Nanobody substitutions at the surface of a nucleotidyltransferase domain

The target is a nucleotidyltransferase domain-containing protein from Hyphomicrobiales.

Target sequence: MSASKASTADLYAPPDDVAVNQAIEEYARAVREVYGPRVKGVYLFGSRARGDHTPASDADIAVVLDDGNWRNWTEIKRLTDIAYDLLVETGADVEAWPVRVSEWKDPACHQNPDLVRRMQRDQRPVGSQDG

Starting nanobody, numbered sequentially along the chain: QVQLQESGGGLVQAGGSLRLSCAASGRTEDLKMTAWFRQTPGKEREFVAAIRLRDDQTLYADSVKGRLTISRGNAKNTVSLQMNVLKPDDTAVYYCAARDRYSRRGDLYWGQGTQVTVSS

Here is the predicted structure of the unmutated complex.
Amino acid sequence: MSASKASTADLYAPPDDVAVNQAIEEYARAVREVYGPRVKGVYLFGSRARGDHTPASDADIAVVLDDGNWRNWTEIKRLTDIAYDLLVETGADVEAWPVRVSEWKDPACHQNPDLVRRMQRDQRPVGSQDG
Amino acid sequence: QVQLQESGGGLVQAGGSLRLSCAASGRTEDLKMTAWFRQTPGKEREFVAAIRLRDDQTLYADSVKGRLTISRGNAKNTVSLQMNVLKPDDTAVYYCAARDRYSRRGDLYWGQGTQVTVSS
Repeated sequence: MSASKASTADLYAPPDDVAVNQAIEEYARAVREVYGPRVKGVYLFGSRARGDHTPASDADIAVVLDDGNWRNWTEIKRLTDIAYDLLVETGADVEAWPVRVSEWKDPACHQNPDLVRRMQRDQRPVGSQDG
Repeated sequence: QVQLQESGGGLVQAGGSLRLSCAASGRTEDLKMTAWFRQTPGKEREFVAAIRLRDDQTLYADSVKGRLTISRGNAKNTVSLQMNVLKPDDTAVYYCAARDRYSRRGDLYWGQGTQVTVSS
């Protein structure tokens, strides 16, 4: 219990699944507000989508955007900025990945096809769908 | 604290190759991601590539897709950037950056930078 125990003063208890699920839904709404019709889908993937997560697991989110002249890091920063308020408010750690819709539809075109295939295998739509 | 040290920069002809290395020291057990950025004078630092240390998932800027490869290095706590088919537009100071699990994504540790110069 001693030195191997995490200090309760230094660690915050991770949010429960209800709180994380609420944060994920709010995240999806905020992403759709910021990006508008460019958003083609928002999907939870990874351990939380499969249900084999731990309380400390990240919430992995795929944000499928229309094709266009956008840069991966620019969108990661923007998606991270959206997630920051949720991290502060809830403790939920959302990790978002932008994916072009053409590469979502054909993972072999993506720079990391196995990642996209795992996203699709695990995927659970979150938030309101676009029209 | 985490310290990052880049190496491998230099002068190379267009079409040539370089391998950059980034060695992390200090409290490295909490690192989540290591990335490379580059900067030309008068411009903001530009993202090049990142690797997530949990599972080696990679992300590349479109401008370098297919030419640059980020990977774990041979030495412990080392990340490499293999740079092939270099173009004059790749000339820049290349910075290693890292994020730990307790930092906001905008709060990166930065190395000192290494100059890469690609001549025509």

All structures and binding changes described here are computational predictions, not laboratory measurements.

Q57T: predicted binding improves over the starting design. In the binder's CDR2, Gln57 hydrogen-bonds to the target's Asn112 and rests against its Leu115. Threonine gives up the hydrogen bond, keeps the leucine contact and adds one with the target's Trp97. A compact side chain with a methyl group seems to suit these nonpolar neighbors better than a flexible amide. This mutant becomes the working design.

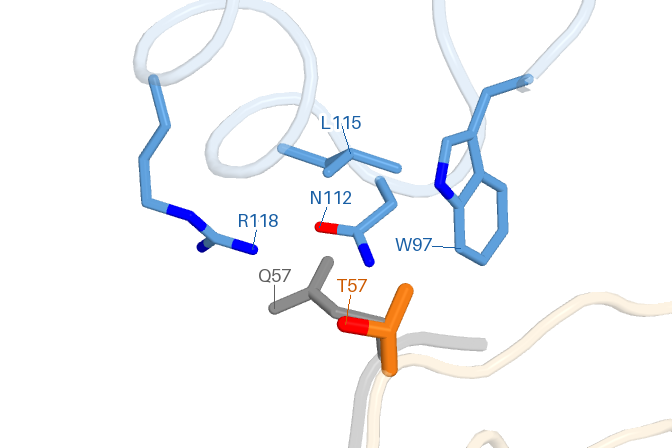
Q57T beside target Trp97, Asn112 and Leu115, with the old side chain gray, the new one orange and target residues blue. The close-ups each come from a single predicted structure, whose polar contacts are dashed; the text counts only contacts that most of the models share.

Assuming the binder acquires T57Y, the complex is expected to be much less stable. Tyrosine touches the target's Trp97 and Leu115, as threonine does, and also reaches Asn112. However, the binder's Arg52 loses its salt bridge to the target's Glu95. The ring may be too bulky to fit without shifting CDR2, so that added contact here costs a charge pair nearby. Thr57 stays.

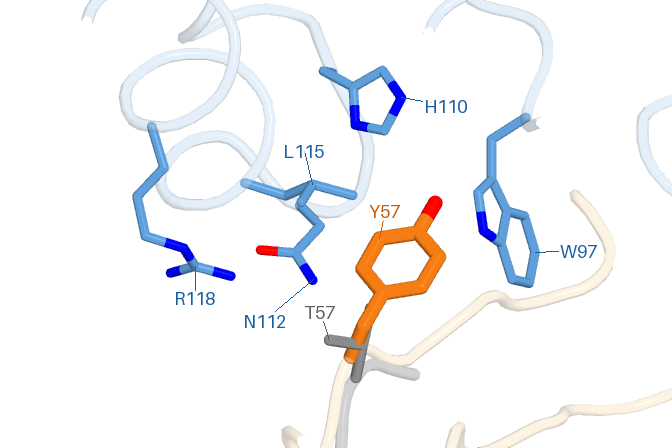
T57Y with target Trp97, Asn112 and Leu115.

When introduced into the working design, R104A has little effect on predicted binding. Arg104, in the binder's CDR3, forms salt bridges with Asp81 and Asp85 on a target helix and lies against Tyr84. Alanine retains only the tyrosine contact. These salt bridges appear dispensable, perhaps because pairing with the target barely repays the cost of shedding water and immobilizing a long side chain. With nothing gained, the substitution is not adopted.

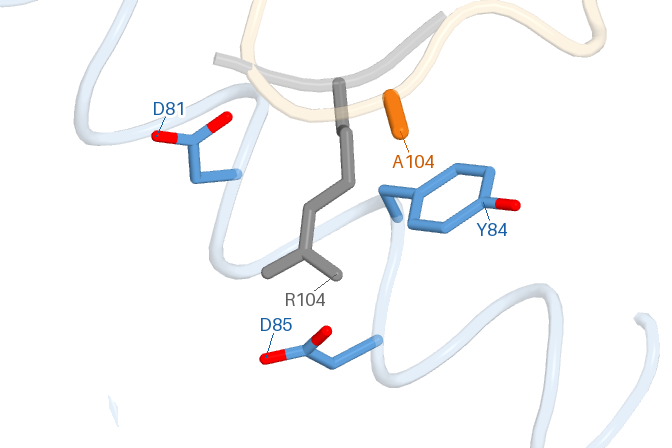
R104A with target Asp81, Tyr84 and Asp85.

In comparison to the working design, the binder carrying R101F shows a large loss of predicted affinity. Arg101 of CDR3 lies against the target's Asp93 and forms a salt bridge with it. Phenylalanine offers that carboxylate neither a charge nor a hydrogen bond, a plausible reason for the loss. The mutant cannot be placed reliably on the target, so its contacts are unknown. Arg101 is retained.

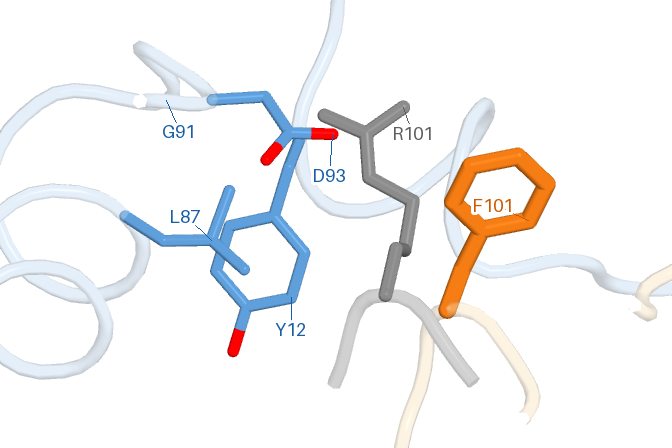
R101F with target Leu87, Gly91 and Asp93.

L59F+R104T on the target: probably a severe impairment, by prediction. Beforehand, the binder's Leu59 in CDR2 sits against the target's Asn72, while Arg104 engages its Asp81, Tyr84 and Asp85. No dependable binding arrangement emerges for the double mutant. Since alanine is tolerated at 104, loss of the arginine alone is an unlikely cause, but either the larger phenylalanine or the branched threonine could be responsible. Neither is kept.

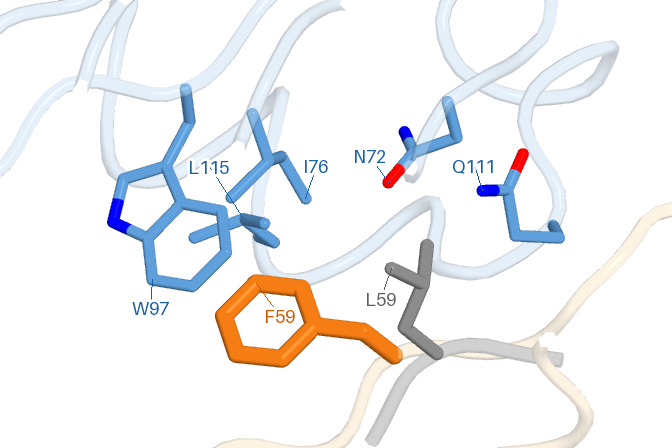
L59F with target Asn72, Ile76 and Trp97.

Y102D: computed binding holds steady versus the working design. The binder's Tyr102, in CDR3, only grazes the target's Thr8, Tyr12, Tyr84 and Leu87. With aspartate there, the contact is a backbone hydrogen bond to Tyr84. That a small acid can replace an aromatic ring suggests the ring contributes little at this stage. The working design is unchanged.

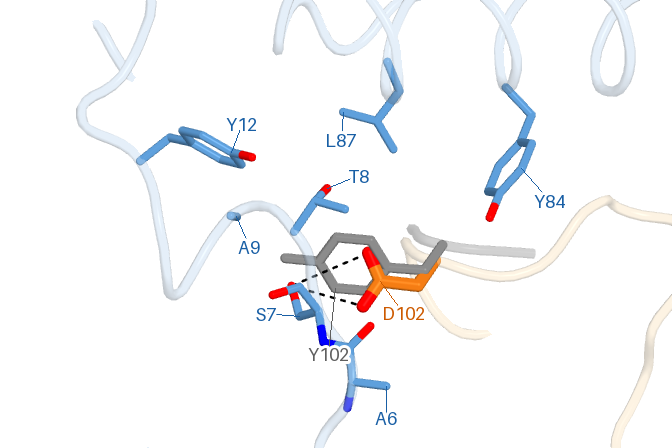
Y102D with target Thr8, Tyr12, Tyr84 and Leu87.

Should the binder acquire R54T, the modelled complex becomes less stable. Arg54 of CDR2 pairs with the target's Asp58 and Asp60, whereas the short, neutral threonine merely brushes Asp58. The binder's Arg52 picks up a salt bridge to Asp58 but loses the one to Glu95. One arginine apparently cannot do the work of both across this acidic patch, and Arg54 stays.

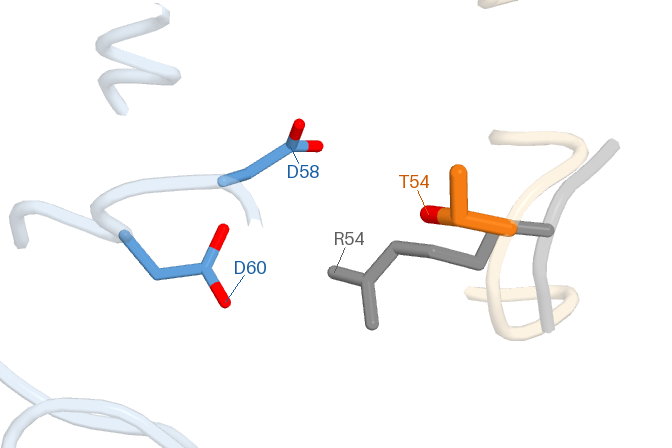
R54T with target Asp58 and Asp60.

Introduced into this binder, Y102G makes no real difference to predicted binding. Glycine removes the side chain altogether, and of the tyrosine's light contacts only those with the target's Tyr84 and Leu87 remain. This supports the view that the side chain at 102 bears little load. The substitution is set aside.

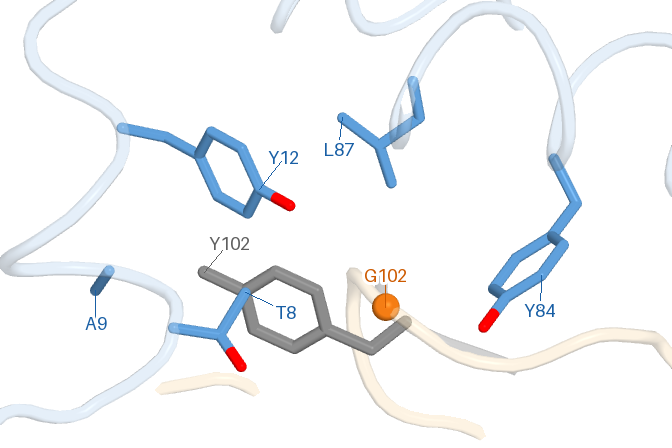
Y102G with target Tyr12, Tyr84 and Leu87.

Compared with the working design, the binder carrying Y102I+G106S shows essentially no change in expected affinity. Isoleucine settles against the target's Tyr12 and Leu87 more closely than tyrosine does. Position 106, also in CDR3, makes no lasting contact as either glycine or serine. The closer nonpolar packing brings no net benefit in this pairing, and neither substitution is carried forward.

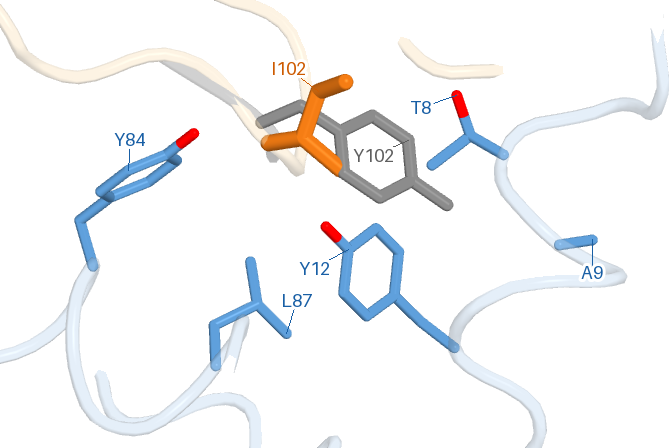
Y102I with target Tyr12, Tyr84 and Leu87.

S103W on the target: a probable improvement in the modelled complex. The binder's Ser103, in CDR3, scarcely reaches the target's Thr80 and Tyr84. Tryptophan spreads over Trp73, Ile76, Lys77 and Thr80, along one face of a target helix. Its broad ring can cover both hydrophobic side chains and the nonpolar portions of lysine and threonine, so the gain likely comes from burying surface that serine leaves unused. Trp103 joins the working design.

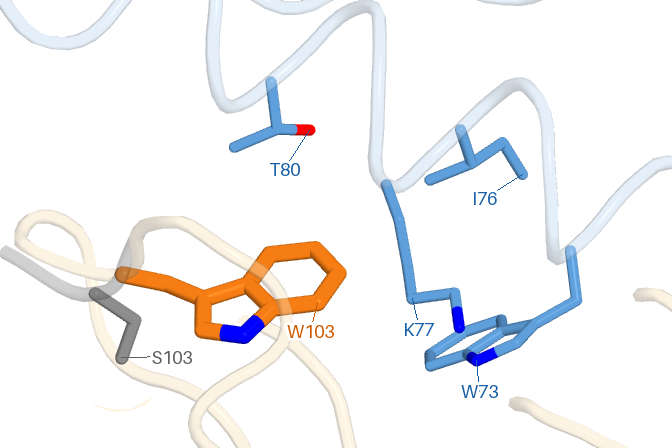
S103W with target Trp73, Ile76, Lys77 and Thr80.

R101Y: predicted binding deteriorates versus the working design. Tyrosine still touches the target's Asp93 but cannot reproduce the arginine's salt bridge. Elsewhere, the binder's Arg52 trades target Glu95 for Asp58, its Tyr102 leaves Leu87, and its Arg105 loses a backbone hydrogen bond to Asp81. New contacts from binder Leu59 to target Ile76 and from binder Tyr60 to target Asn72 evidently do not compensate. As with phenylalanine, the missing charge is the simplest explanation, and Arg101 remains.

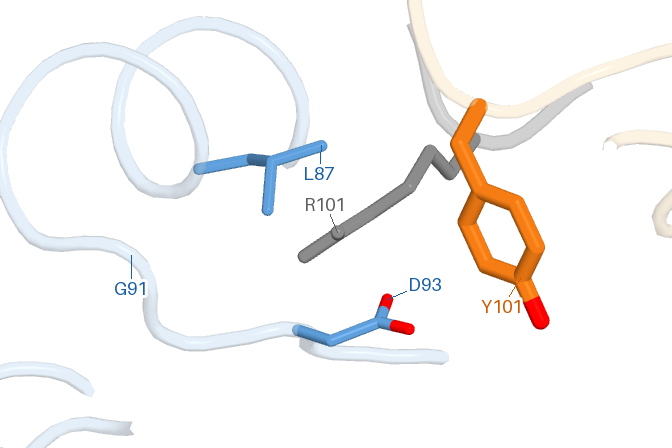
R101Y with target Leu87, Gly91 and Asp93.

Assuming the binder acquires T58P+R104G, the complex is predicted to be more stable. Proline in CDR2, like the threonine before it, only skims the target's Gln111 and Asn112. Gly104 exchanges the arginine's packing on target Tyr84 for faint contacts with Lys77, Thr80, Asp81 and Tyr84. The new packing appears elsewhere: binder Ala50 meets target Trp73, and binder Leu59 meets Ile76 and Trp97. Proline may stiffen CDR2, or glycine may let CDR3 settle closer, but their effects cannot be separated. Both enter the working design.

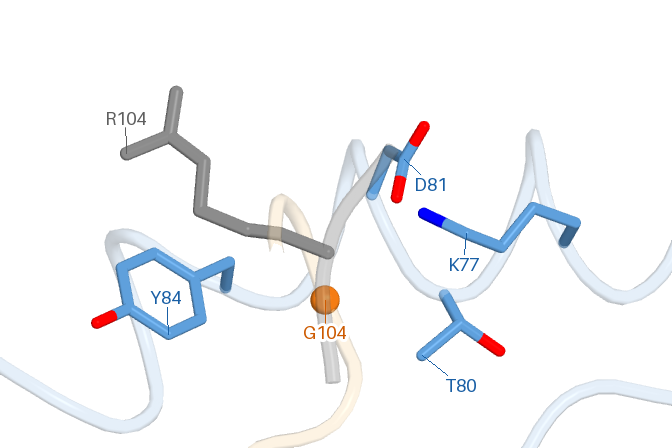
R104G with target Lys77, Thr80, Asp81 and Tyr84.

When introduced into this binder, K32R impairs predicted binding. Lys32 of CDR1 forms salt bridges with the target's Asp58, Asp93 and Glu95, and arginine keeps them all. Although the binder's Thr57 gains contact with target Leu115, its Arg52 loses Glu95, its Ala50 loses Trp73 and its Trp103 loses Ile76. The wider charged head may displace its neighbors, a reminder that conserving charge does not guarantee fit. Lys32 stays.

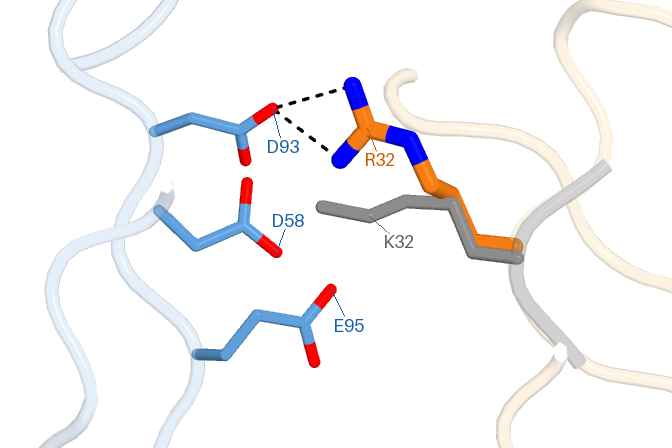
K32R with target Asp58, Asp93 and Glu95.

Against the working design that now includes Pro58 and Gly104, the binder carrying R101Y shows a large loss of computed affinity. Here Arg101 lies along the target's Leu87 as well as pairing with Asp93, while tyrosine hardly reaches Asp93. The binder's Ala50 and Leu108 also leave target Trp73, and its Trp103 leaves Lys77, with only a contact from Arg105 to target Asp81 in return. Arg101 may help hold CDR3 in place, and it is kept.

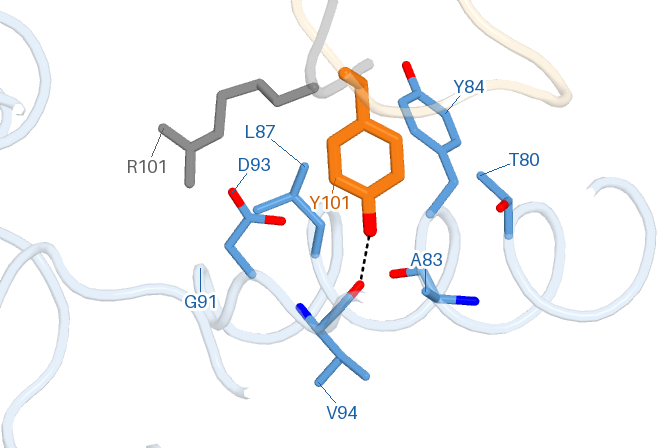
R101Y with target Tyr84, Leu87 and Asp93.

G104Y on the target: probable impairment of predicted binding. Tyrosine packs against the target's Tyr84, where glycine only lightly touches the helix. Meanwhile the binder's Arg105 loses its salt bridge to target Asp85, and binder Ala50 and Trp103 lose Trp73 and Ile76, respectively. A rigid ring, or the loss of glycine's backbone freedom, may keep the loop from seating well. Gly104 is retained.

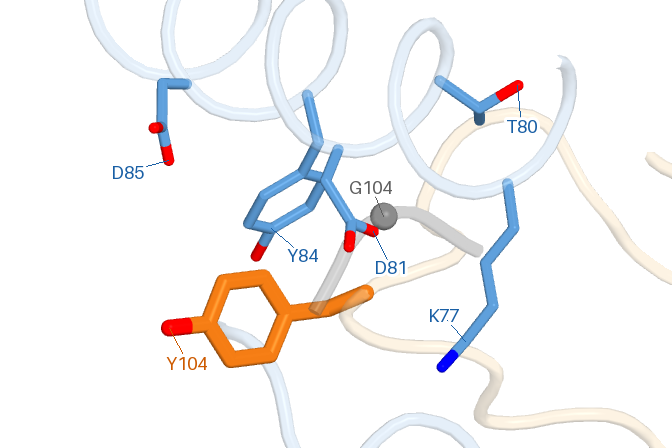
G104Y with target Thr80, Asp81, Tyr84 and Asp85.

T34V+R101Y: modelled binding falls sharply versus the working design. Binder position 34, in CDR1, has no consistent target contact with either residue. Tyr101 touches the target's Leu87 and Asp93 but lacks the salt bridge. The binder's Lys32 also loses target Asp58, while Ala50 and Trp103 lose Trp73 and Lys77. R101Y alone causes a large predicted drop in this background, so valine need not be harmful, but it provides no rescue. Both are discarded.

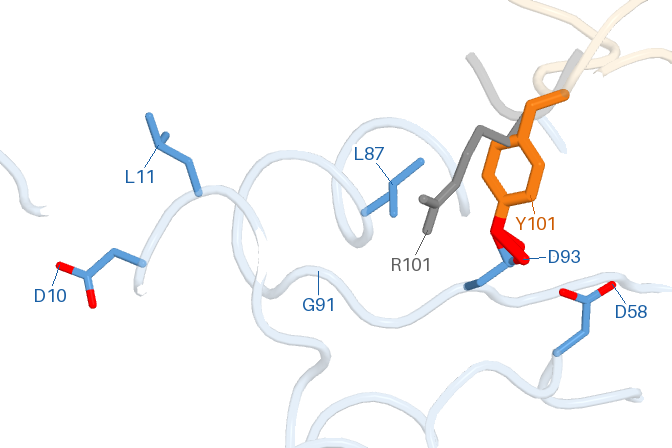
R101Y with target Asp58, Leu87 and Asp93.

If the binder acquires M33F+G106A, the complex is expected to be far less stable. Met33 of CDR1 rests on the target's Trp73, whereas phenylalanine contacts Trp97 instead. Binder position 106 grazes target Lys77 both before and after. The binder's Ala50, Leu59 and Arg101 lose their packing on target Trp73, Trp97 and Leu87, respectively. The ring may disrupt this nonpolar cluster, though alanine could also alter the CDR3 backbone. Neither is adopted.

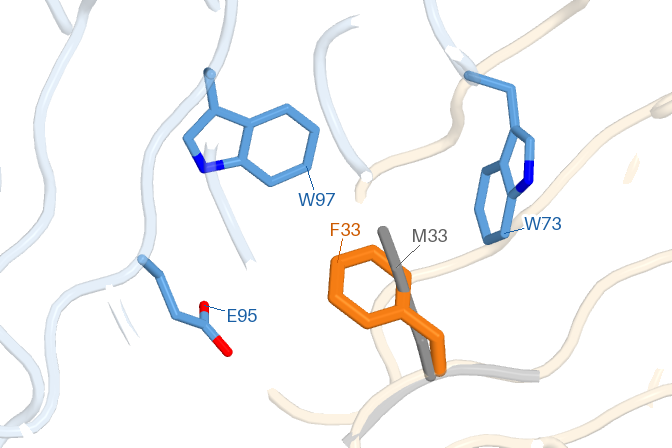
M33F with target Trp73, Glu95 and Trp97.

The best design overall carries Q57T+T58P+S103W+R104G. It is predicted to bind far better than the starting nanobody, and its interface is modelled with confidence.

Final sequence: QVQLQESGGGLVQAGGSLRLSCAASGRTEDLKMTAWFRQTPGKEREFVAAIRLRDDTPLYADSVKGRLTISRGNAKNTVSLQMNVLKPDDTAVYYCAARDRYWGRGDLYWGQGTQVTVSS

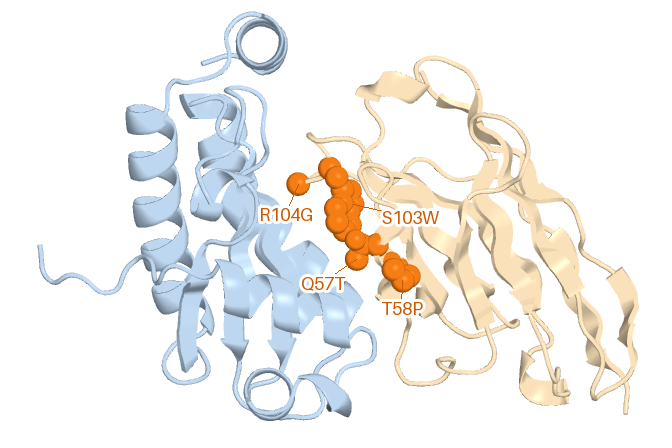
The final complex, with the target pale blue, the binder pale orange and side chains that differ from the start as orange spheres.

The predictions favor a binder that presents positive charge to the target's acidic patch. Binder Lys32 pairs with Asp58, Asp93 and Glu95, Arg52 with Asp60 and Glu95, Arg54 with Asp58 and Asp60, and Arg101 with Asp93. Lysine is preferred to arginine at 32, and arginine to the neutral residues tried at 54 and 101. At other sites, binder Arg105 pairs with target Asp85 and binder Asp62 with target Arg100, though neither is tested by substitution.

They also favor close nonpolar packing around the target's Trp73, which is contacted by binder Met33, Phe37, Phe47, Ala50, Trp103 and Leu108. A large aromatic suits position 103, while compact Thr57, together with Leu59, suits the surface around target Trp97. Pro58 and Gly104 are favored as a pair, and position 102 tolerates varied side chains. The changes to avoid are tyrosine at 57 or 104, an aromatic in place of Arg101, and the combinations L59F+R104T and M33F+G106A. Against this target, added bulk is predicted to help only where it covers unused surface without dislodging the surrounding salt bridges and packing.